The target is an archaeal ribosomal-protein-alanine N-acetyltransferase.

Target sequence: MHINRVCLPENYTDYFFVDLHRRFPETFIVAEEDGQVVGYIMCRIELGFSNFGFSGLTKKGHIVSIAVLPEHQRKGIGHALITKAMEGMKLYKAKQCFLEVRVTNMQAINLYKKLGFQVTKTIRNYYADGEDAYVMSVKL

Starting binder: MPKSSSSEFKAKGGVVRLFELPLSADADDLSPEEIQRMEQAVELLEKSLKNVPKSAKEQRRALKAAIKVLKKIIKKARKKQ

Co-folded model of the target and the binder:
């Protein structure tokens, strides 16, 4: 079935790949306070197996990057960014959301737990300094 | 009347507004405020990229792509001013 792409009409194949790209957009949201950008979240939608166990292919929202300026942390901005991003993921029919986080980043881990995320996997030596990562996931 | 899907929320000390930024939008008709918002976003993304480990290839690629697109939009918009 390697030849499926060869057997497709050329304009159908080009349209299909362009349309597929548009069906899995990257989401980029910024938080602004008093005219200043103080945080952001960047996400994409992926197809893959559920992080909660075996269940065929599913859509997953992946929080690729999130940051809030240090002097603006602990004001609910990270919570709002994630909540808004997950609303978007639901519109694209994602069934779960996940991210990677340093196992020592307790502030971030506690935030994600308040949002309903749980640890679903540990990736050993994920970071360049040898630190492990948790994969944290939530059903949408 | 409050909206059911607001793009803002109240934070301690002020109102925080959420904006979805385009990563492939045309730069025409951007206000000076919108351009400044994009410039500040680039600064935050560049700071974040410096702290992303090399092993996180997808995260690094996504951040670099976003920075590149935003800088191109800003450059086009600034030339119209």

Every structure and every verdict on binding here comes from computation, not from experiment.

## Mutant 1: E20L

Binder Glu20, on the second strand, only grazed target Phe28 and Ile29. With leucine there, the mutant came out level with the parent in the prediction. The new side chain lay against the target's Phe16, Asp19, Leu20 and Ile29, but binder Leu18 lost its contact with target Ala80, which may have offset any gain. The change was not kept.

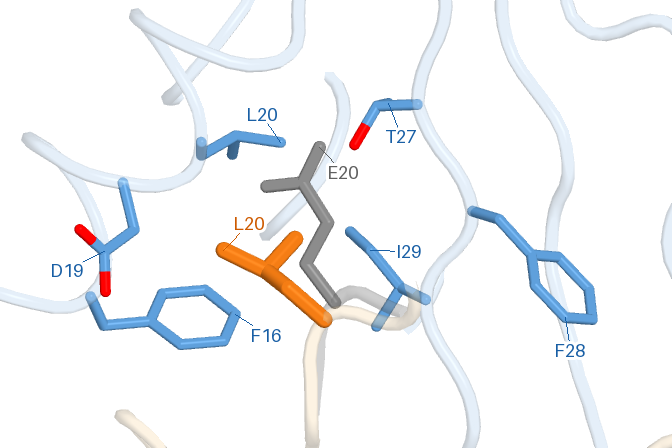
E20L near target Phe16, Asp19, Leu20 and Ile29, with the old binder laid onto the new pose, the old side chain gray, the new one orange and target residues blue. Here and below, any dashes link polar atoms that lie close in one sampled model; the description keeps to bonds found in a majority of the models.

## Mutant 2: L44W+P53Y

Leu44, in the binder's first helix, rested on target Val37 through Tyr40 and on Leu69, while Pro53, in the following loop, lay against target Tyr127. The pair underperformed badly in silico and was dropped. Trp44 reached further, to target Ala67 and Val68, and Tyr53 hydrogen-bonded to target Arg102. These contacts do not explain the loss. One of the large rings may have fitted poorly, but neither was tested alone.

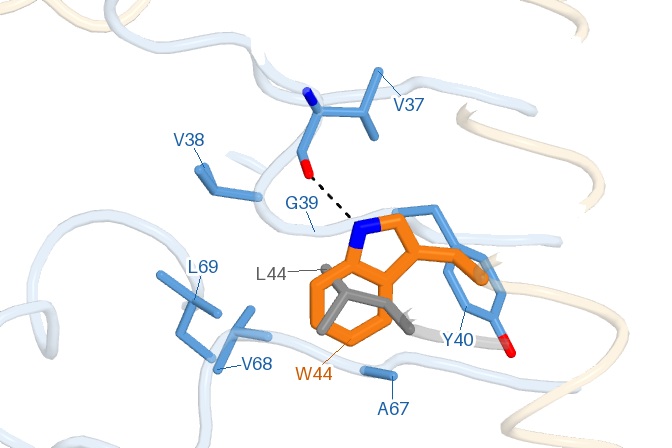
L44W beside target Val37, Tyr40, Ala67 and Leu69.

## Mutant 3: R17K

Arg17, on the binder's second strand, made a main-chain hydrogen bond with target Glu32. Lysine left the predicted standing essentially unchanged, and the parent stayed. The bond survived, as one would expect when the backbone does the pairing and the side chain remains long and positive.

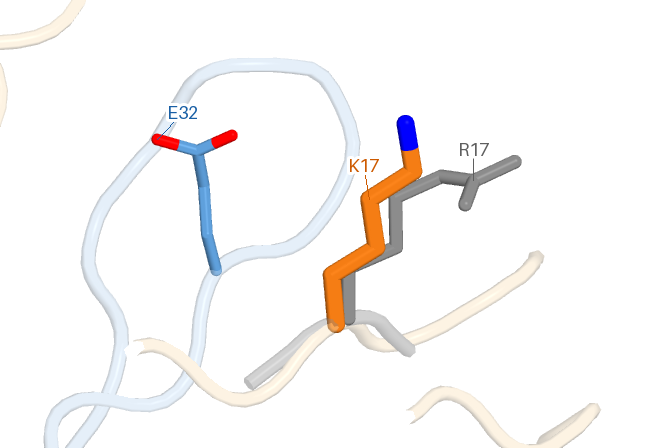
R17K next to target Glu32.

## Mutant 4: R37V+P53L

From the first helix, binder Arg37 covered target Val30 and Val37 and formed a salt bridge with Glu32. Binder Pro53 still leaned on target Tyr127. This mutant came out far behind in the prediction and was discarded.

Both replacements made only glancing contact with the target. Valine has neither arginine's reach nor its charge, and although binder Arg17 picked up a salt bridge to Glu32, that was apparently not enough. Either change, or both, could have caused the drop.

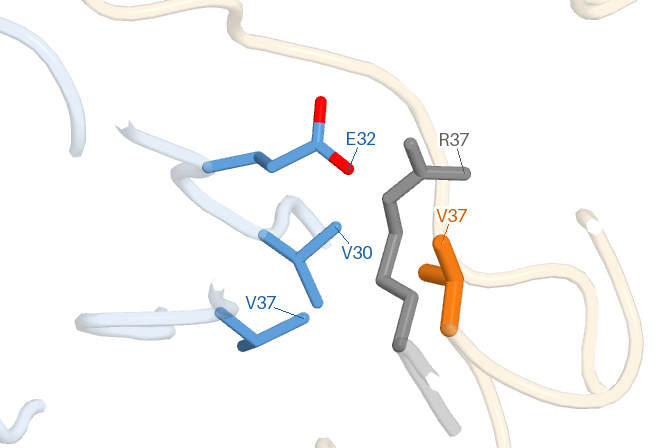
R37V with target Val30, Glu32 and Val37.

## Mutant 5: L70F

Leu70, in the binder's second helix, sat against target Phe28. Phenylalanine outperformed it in silico, and this mutant became the parent. The partner was still Phe28, so the likely explanation is that a broad aromatic ring covered it better than a branched aliphatic chain. New contacts also appeared elsewhere, including binder Glu20 against target Thr27, so a small shift in pose may have contributed.

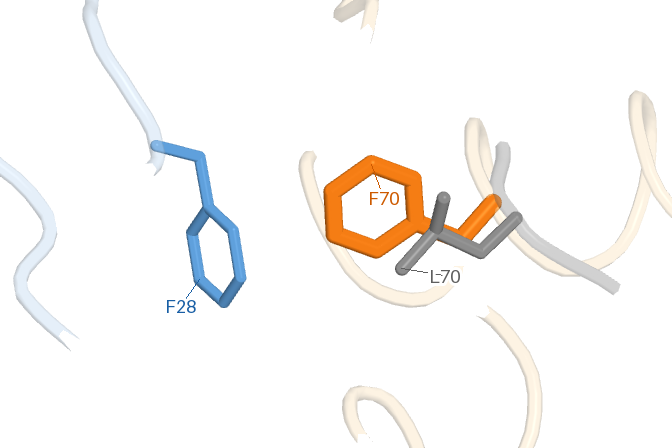
L70F against target Phe28.

## Mutant 6: P53D+A65D

Binder Pro53 touched target Tyr127, whereas Ala65, in the second helix, had no lasting contact with the target. The double mutant came out ahead in the prediction, and both changes were carried forward alongside Phe70.

Asp53 formed a salt bridge with target Arg102, hydrogen-bonded to the backbone of Ala128 and lay against Tyr127 and Ala128. A short carboxylate plausibly suits this spot, even with the target's own Asp129 close by. Asp65 made no persistent contact, so Asp53 is the likelier contributor, though the pairing leaves that unproven.

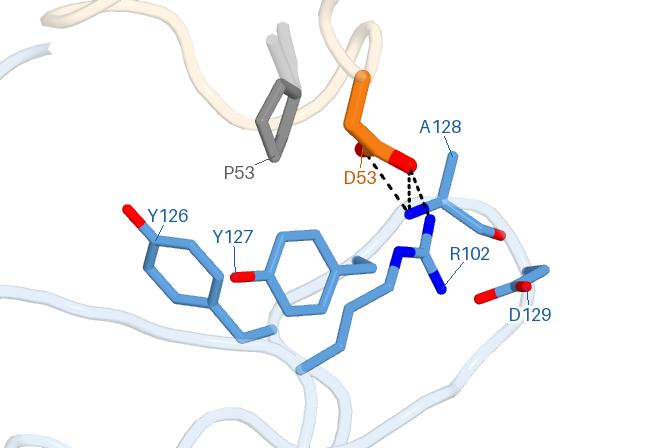
P53D among target Arg102, Tyr127, Ala128 and Asp129.

## Mutant 7: A11I

On the binder's first strand, Ala11 touched target Lys75. Isoleucine brought no clear predicted gain or loss and was not adopted. It extended to target Gly76 and Ile77, but binder Phe9 let go of those same residues. The larger side chain seems to have taken over its neighbor's surface.

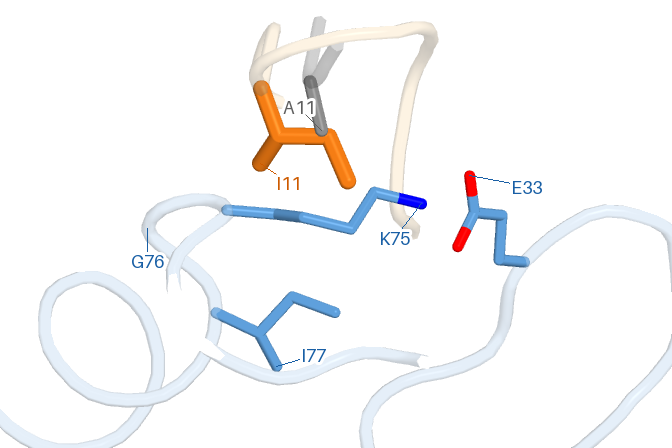
A11I alongside target Lys75, Gly76 and Ile77.

## Mutant 8: F19Y+L44I

Phe19, on the binder's second strand, paired its backbone with target Val30 and lay over Val30 and Glu32. Binder Leu44 now touched target Gly39, Tyr40 and Leu69. In silico the result was a tie, and neither change was retained.

Tyr19 preserved the pairing and added a hydrogen bond to Glu32, while Ile44 kept Tyr40 and Leu69 and exchanged Gly39 for Val37 and Val38. Both positions probably tolerate close relatives, unless opposing effects cancelled.

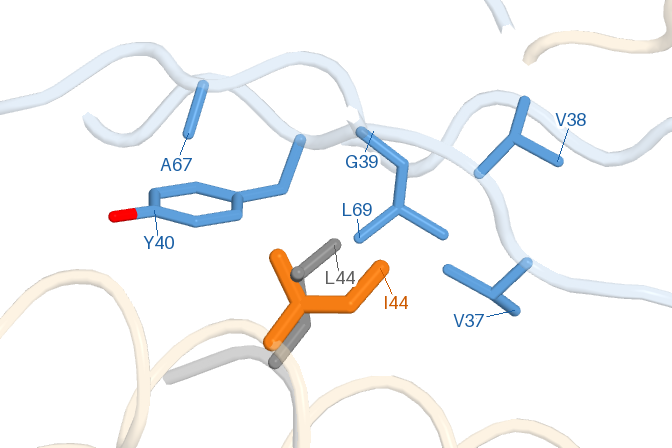
L44I near target Val37, Val38, Tyr40 and Leu69.

## Mutant 9: A56L

Ala56, in the loop between the binder's helices, had no stable partner on the target. The leucine mutant ran even with the parent in the prediction and was set aside. Leu56 reached target Tyr126 and Tyr127, but binder Ser55 lost Tyr127 and binder Gln59 no longer rested on target Val64. Contact seems to have been redistributed with little net gain.

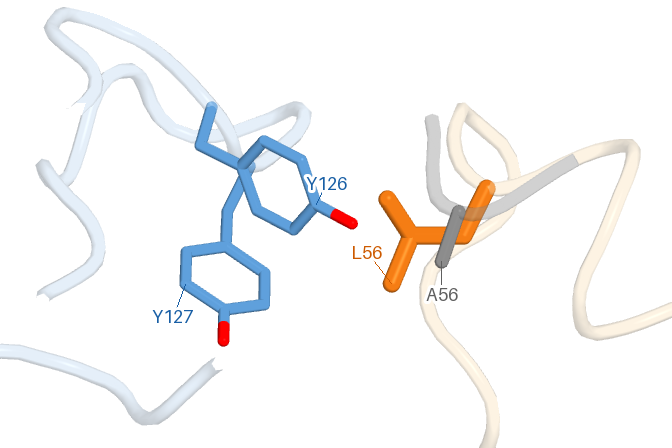
A56L by target Tyr126 and Tyr127.

## Mutant 10: A11I+L23M

Binder Ala11 contacted target Lys75, and Leu23, in the loop after the binder's second strand, lay on target Glu26 and Phe28. Together the changes made no appreciable difference in silico, so the parent remained. Ile11 again took Gly76 and Ile77 from binder Phe9, and Met23 held only Phe28. Since A11I alone had been neutral, methionine was probably an adequate hydrophobic substitute.

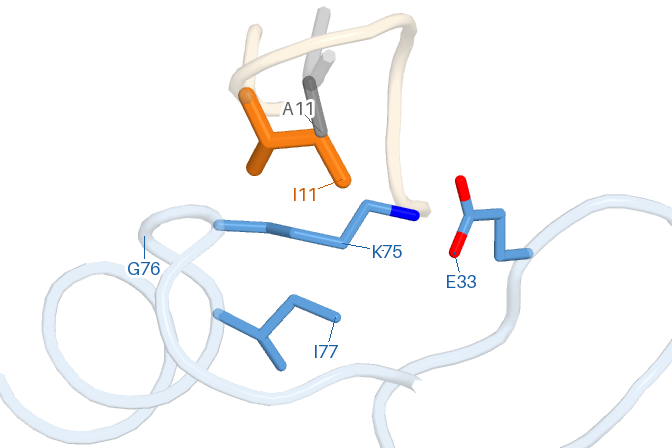
A11I with target Lys75, Gly76 and Ile77.

## Mutant 11: S55N

In the binder's interhelical loop, Ser55 touched target Tyr127 and Ala128 and hydrogen-bonded to the Ala128 backbone. Asparagine came out neither ahead nor behind in the prediction and was not kept. It touched the same residues but bonded to the backbone of target Tyr126 instead, suggesting that either small polar side chain can find a partner here.

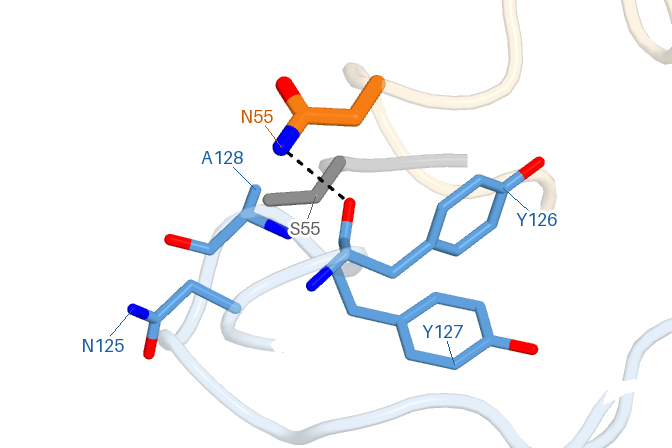
S55N beside target Tyr126, Tyr127 and Ala128.

## Mutant 12: D53P+F70L

These changes restored the starting residues at two binder positions, where Asp53 had engaged target Arg102, Tyr127 and Ala128, and Phe70 had met target Phe28. The mutant underperformed the parent in silico, and Asp53 and Phe70 stayed.

Pro53 lay on target Tyr126 and Tyr127 but could supply neither the salt bridge nor the hydrogen bond to Ala128. Leu70 still touched Phe28. Asp65 was not enough to hold the parent's level, but because position 70 had mattered on its own, the loss cannot be assigned to position 53 alone.

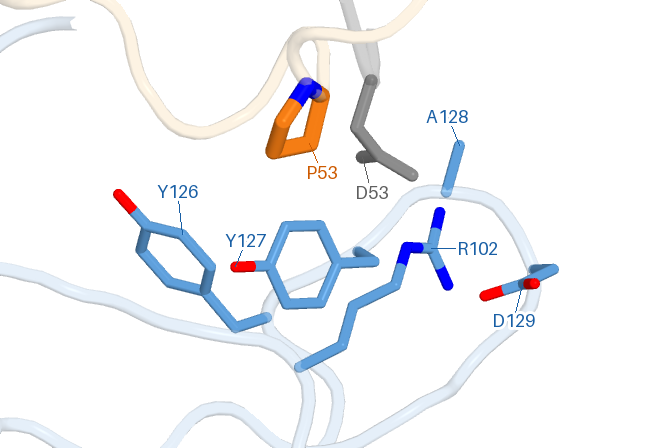
D53P near target Arg102, Tyr126, Tyr127 and Ala128.

## Mutant 13: M1Q+Q59E

The binder's N-terminal Met1 had no regular contact with the target, while Gln59, in the second helix, rested on target Val64 and hydrogen-bonded to its backbone. The prediction put this mutant on a par with the parent, and it went no further.

Gln1 found no partner either. Glu59 stayed against Val64 but bonded to target Ser65 instead. A carboxylate cannot donate a hydrogen bond as an amide does, and the switch looks like an even trade.

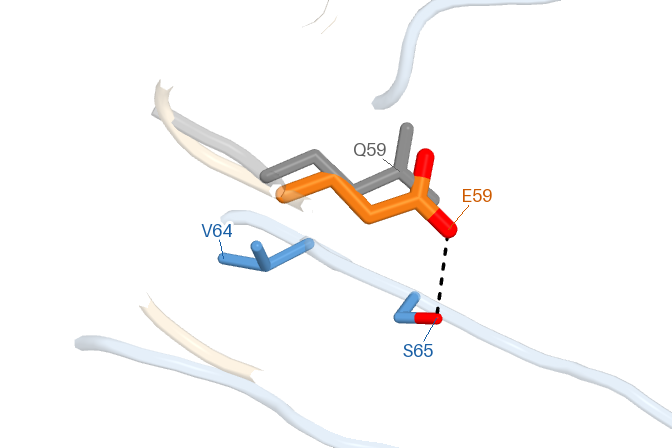
Q59E with target Val64 and Ser65.

## Mutant 14: V16I

Val16, on the binder's second strand, nestled against target Ala31, Glu33 and Ile77. Isoleucine performed about equally in silico, and valine was retained. The partners were identical, so there was apparently room for an extra carbon but little for it to gain.

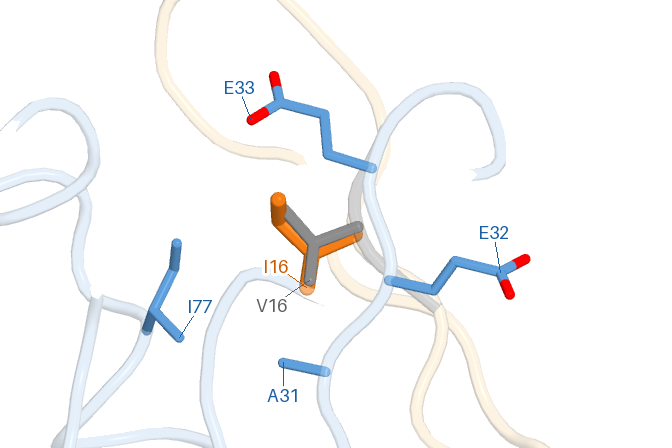
V16I against target Ala31, Glu33 and Ile77.

## Mutant 15: F9W+D53N

Phe9, on the binder's first strand, covered target Gly76, Ile77 and Ala80, and binder Asp53 held its salt bridge to target Arg102. The combination came out behind in the prediction and was rejected.

Trp9 kept only Ala80, and Asn53 lost all sustained contact with the target. Asparagine is nearly the same shape as aspartate, which suggests that charge held this residue in place. The bulkier ring at position 9 may also have cost something, and the two effects were not separated.

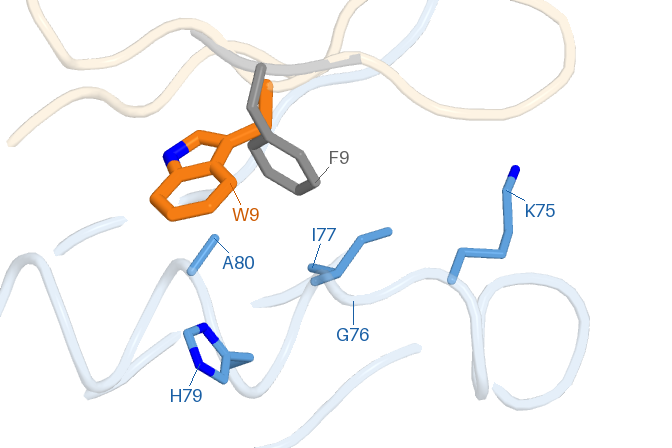
F9W near target Gly76, Ile77 and Ala80.

## Mutant 16: M1I

Binder Met1 made no consistent contact with the target. Replacing it with isoleucine produced another draw in silico, and the parent stood. Ile1 was equally uninvolved, as fits a terminus outside the interface.

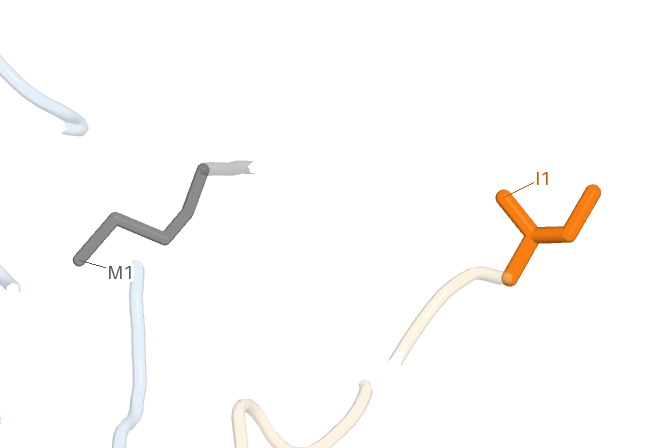
M1I, with the old binder laid onto the new pose and no target residue close enough to be drawn.

## The resulting design

The best design was mutant 6, carrying P53D+A65D+L70F. It came out far ahead of the starting binder in the prediction, with a confidently modelled interface.

Final binder: MPKSSSSEFKAKGGVVRLFELPLSADADDLSPEEIQRMEQAVELLEKSLKNVDKSAKEQRRALKDAIKVFKKIIKKARKKQ

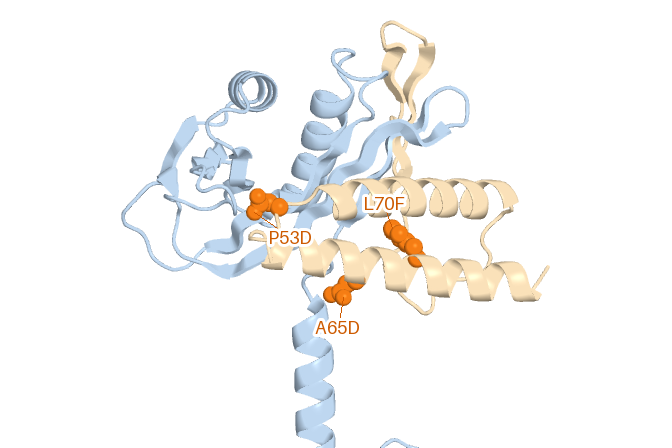
The whole final complex, with the target pale blue, the binder pale orange and the side chains that differ from the start shown as orange spheres.

## What the target wants from a binder

The predictions favored a binder that paired with the target's strand, with the backbones of binder residues 17, 19 and 21 meeting target Glu32, Val30 and Phe28. Hydrophobic side chains surrounded that pairing. Binder Phe9, Val16 and Leu18 covered the target helix around Ile77 and Ala80, and a medium-sized aliphatic residue at binder position 44 lay on target Tyr40 and Leu69. Target Phe28 gathered binder Leu21, Leu23, Leu45 and Phe70, and the aromatic ring at 70 was the only change shown to help by itself.

The favored design also placed complementary charges, with binder Arg37 at target Glu32, Asp53 at target Arg102 and Glu58 at target Arg44. The evidence for positions 37 and 53 came from paired changes, and position 58 was never varied. Small polar residues at binder position 55 reached the backbone of the target's Tyr126 to Ala128 loop, and either glutamine or glutamate served at 59.

The predictions argued against uncharged replacements for Asp53, a short side chain at 37 and tryptophan at 9 or 44, although each appeared only in a double mutant. Extra hydrophobic contact at binder positions 11, 20 or 56 brought no predicted benefit, probably because other contacts were given up in exchange.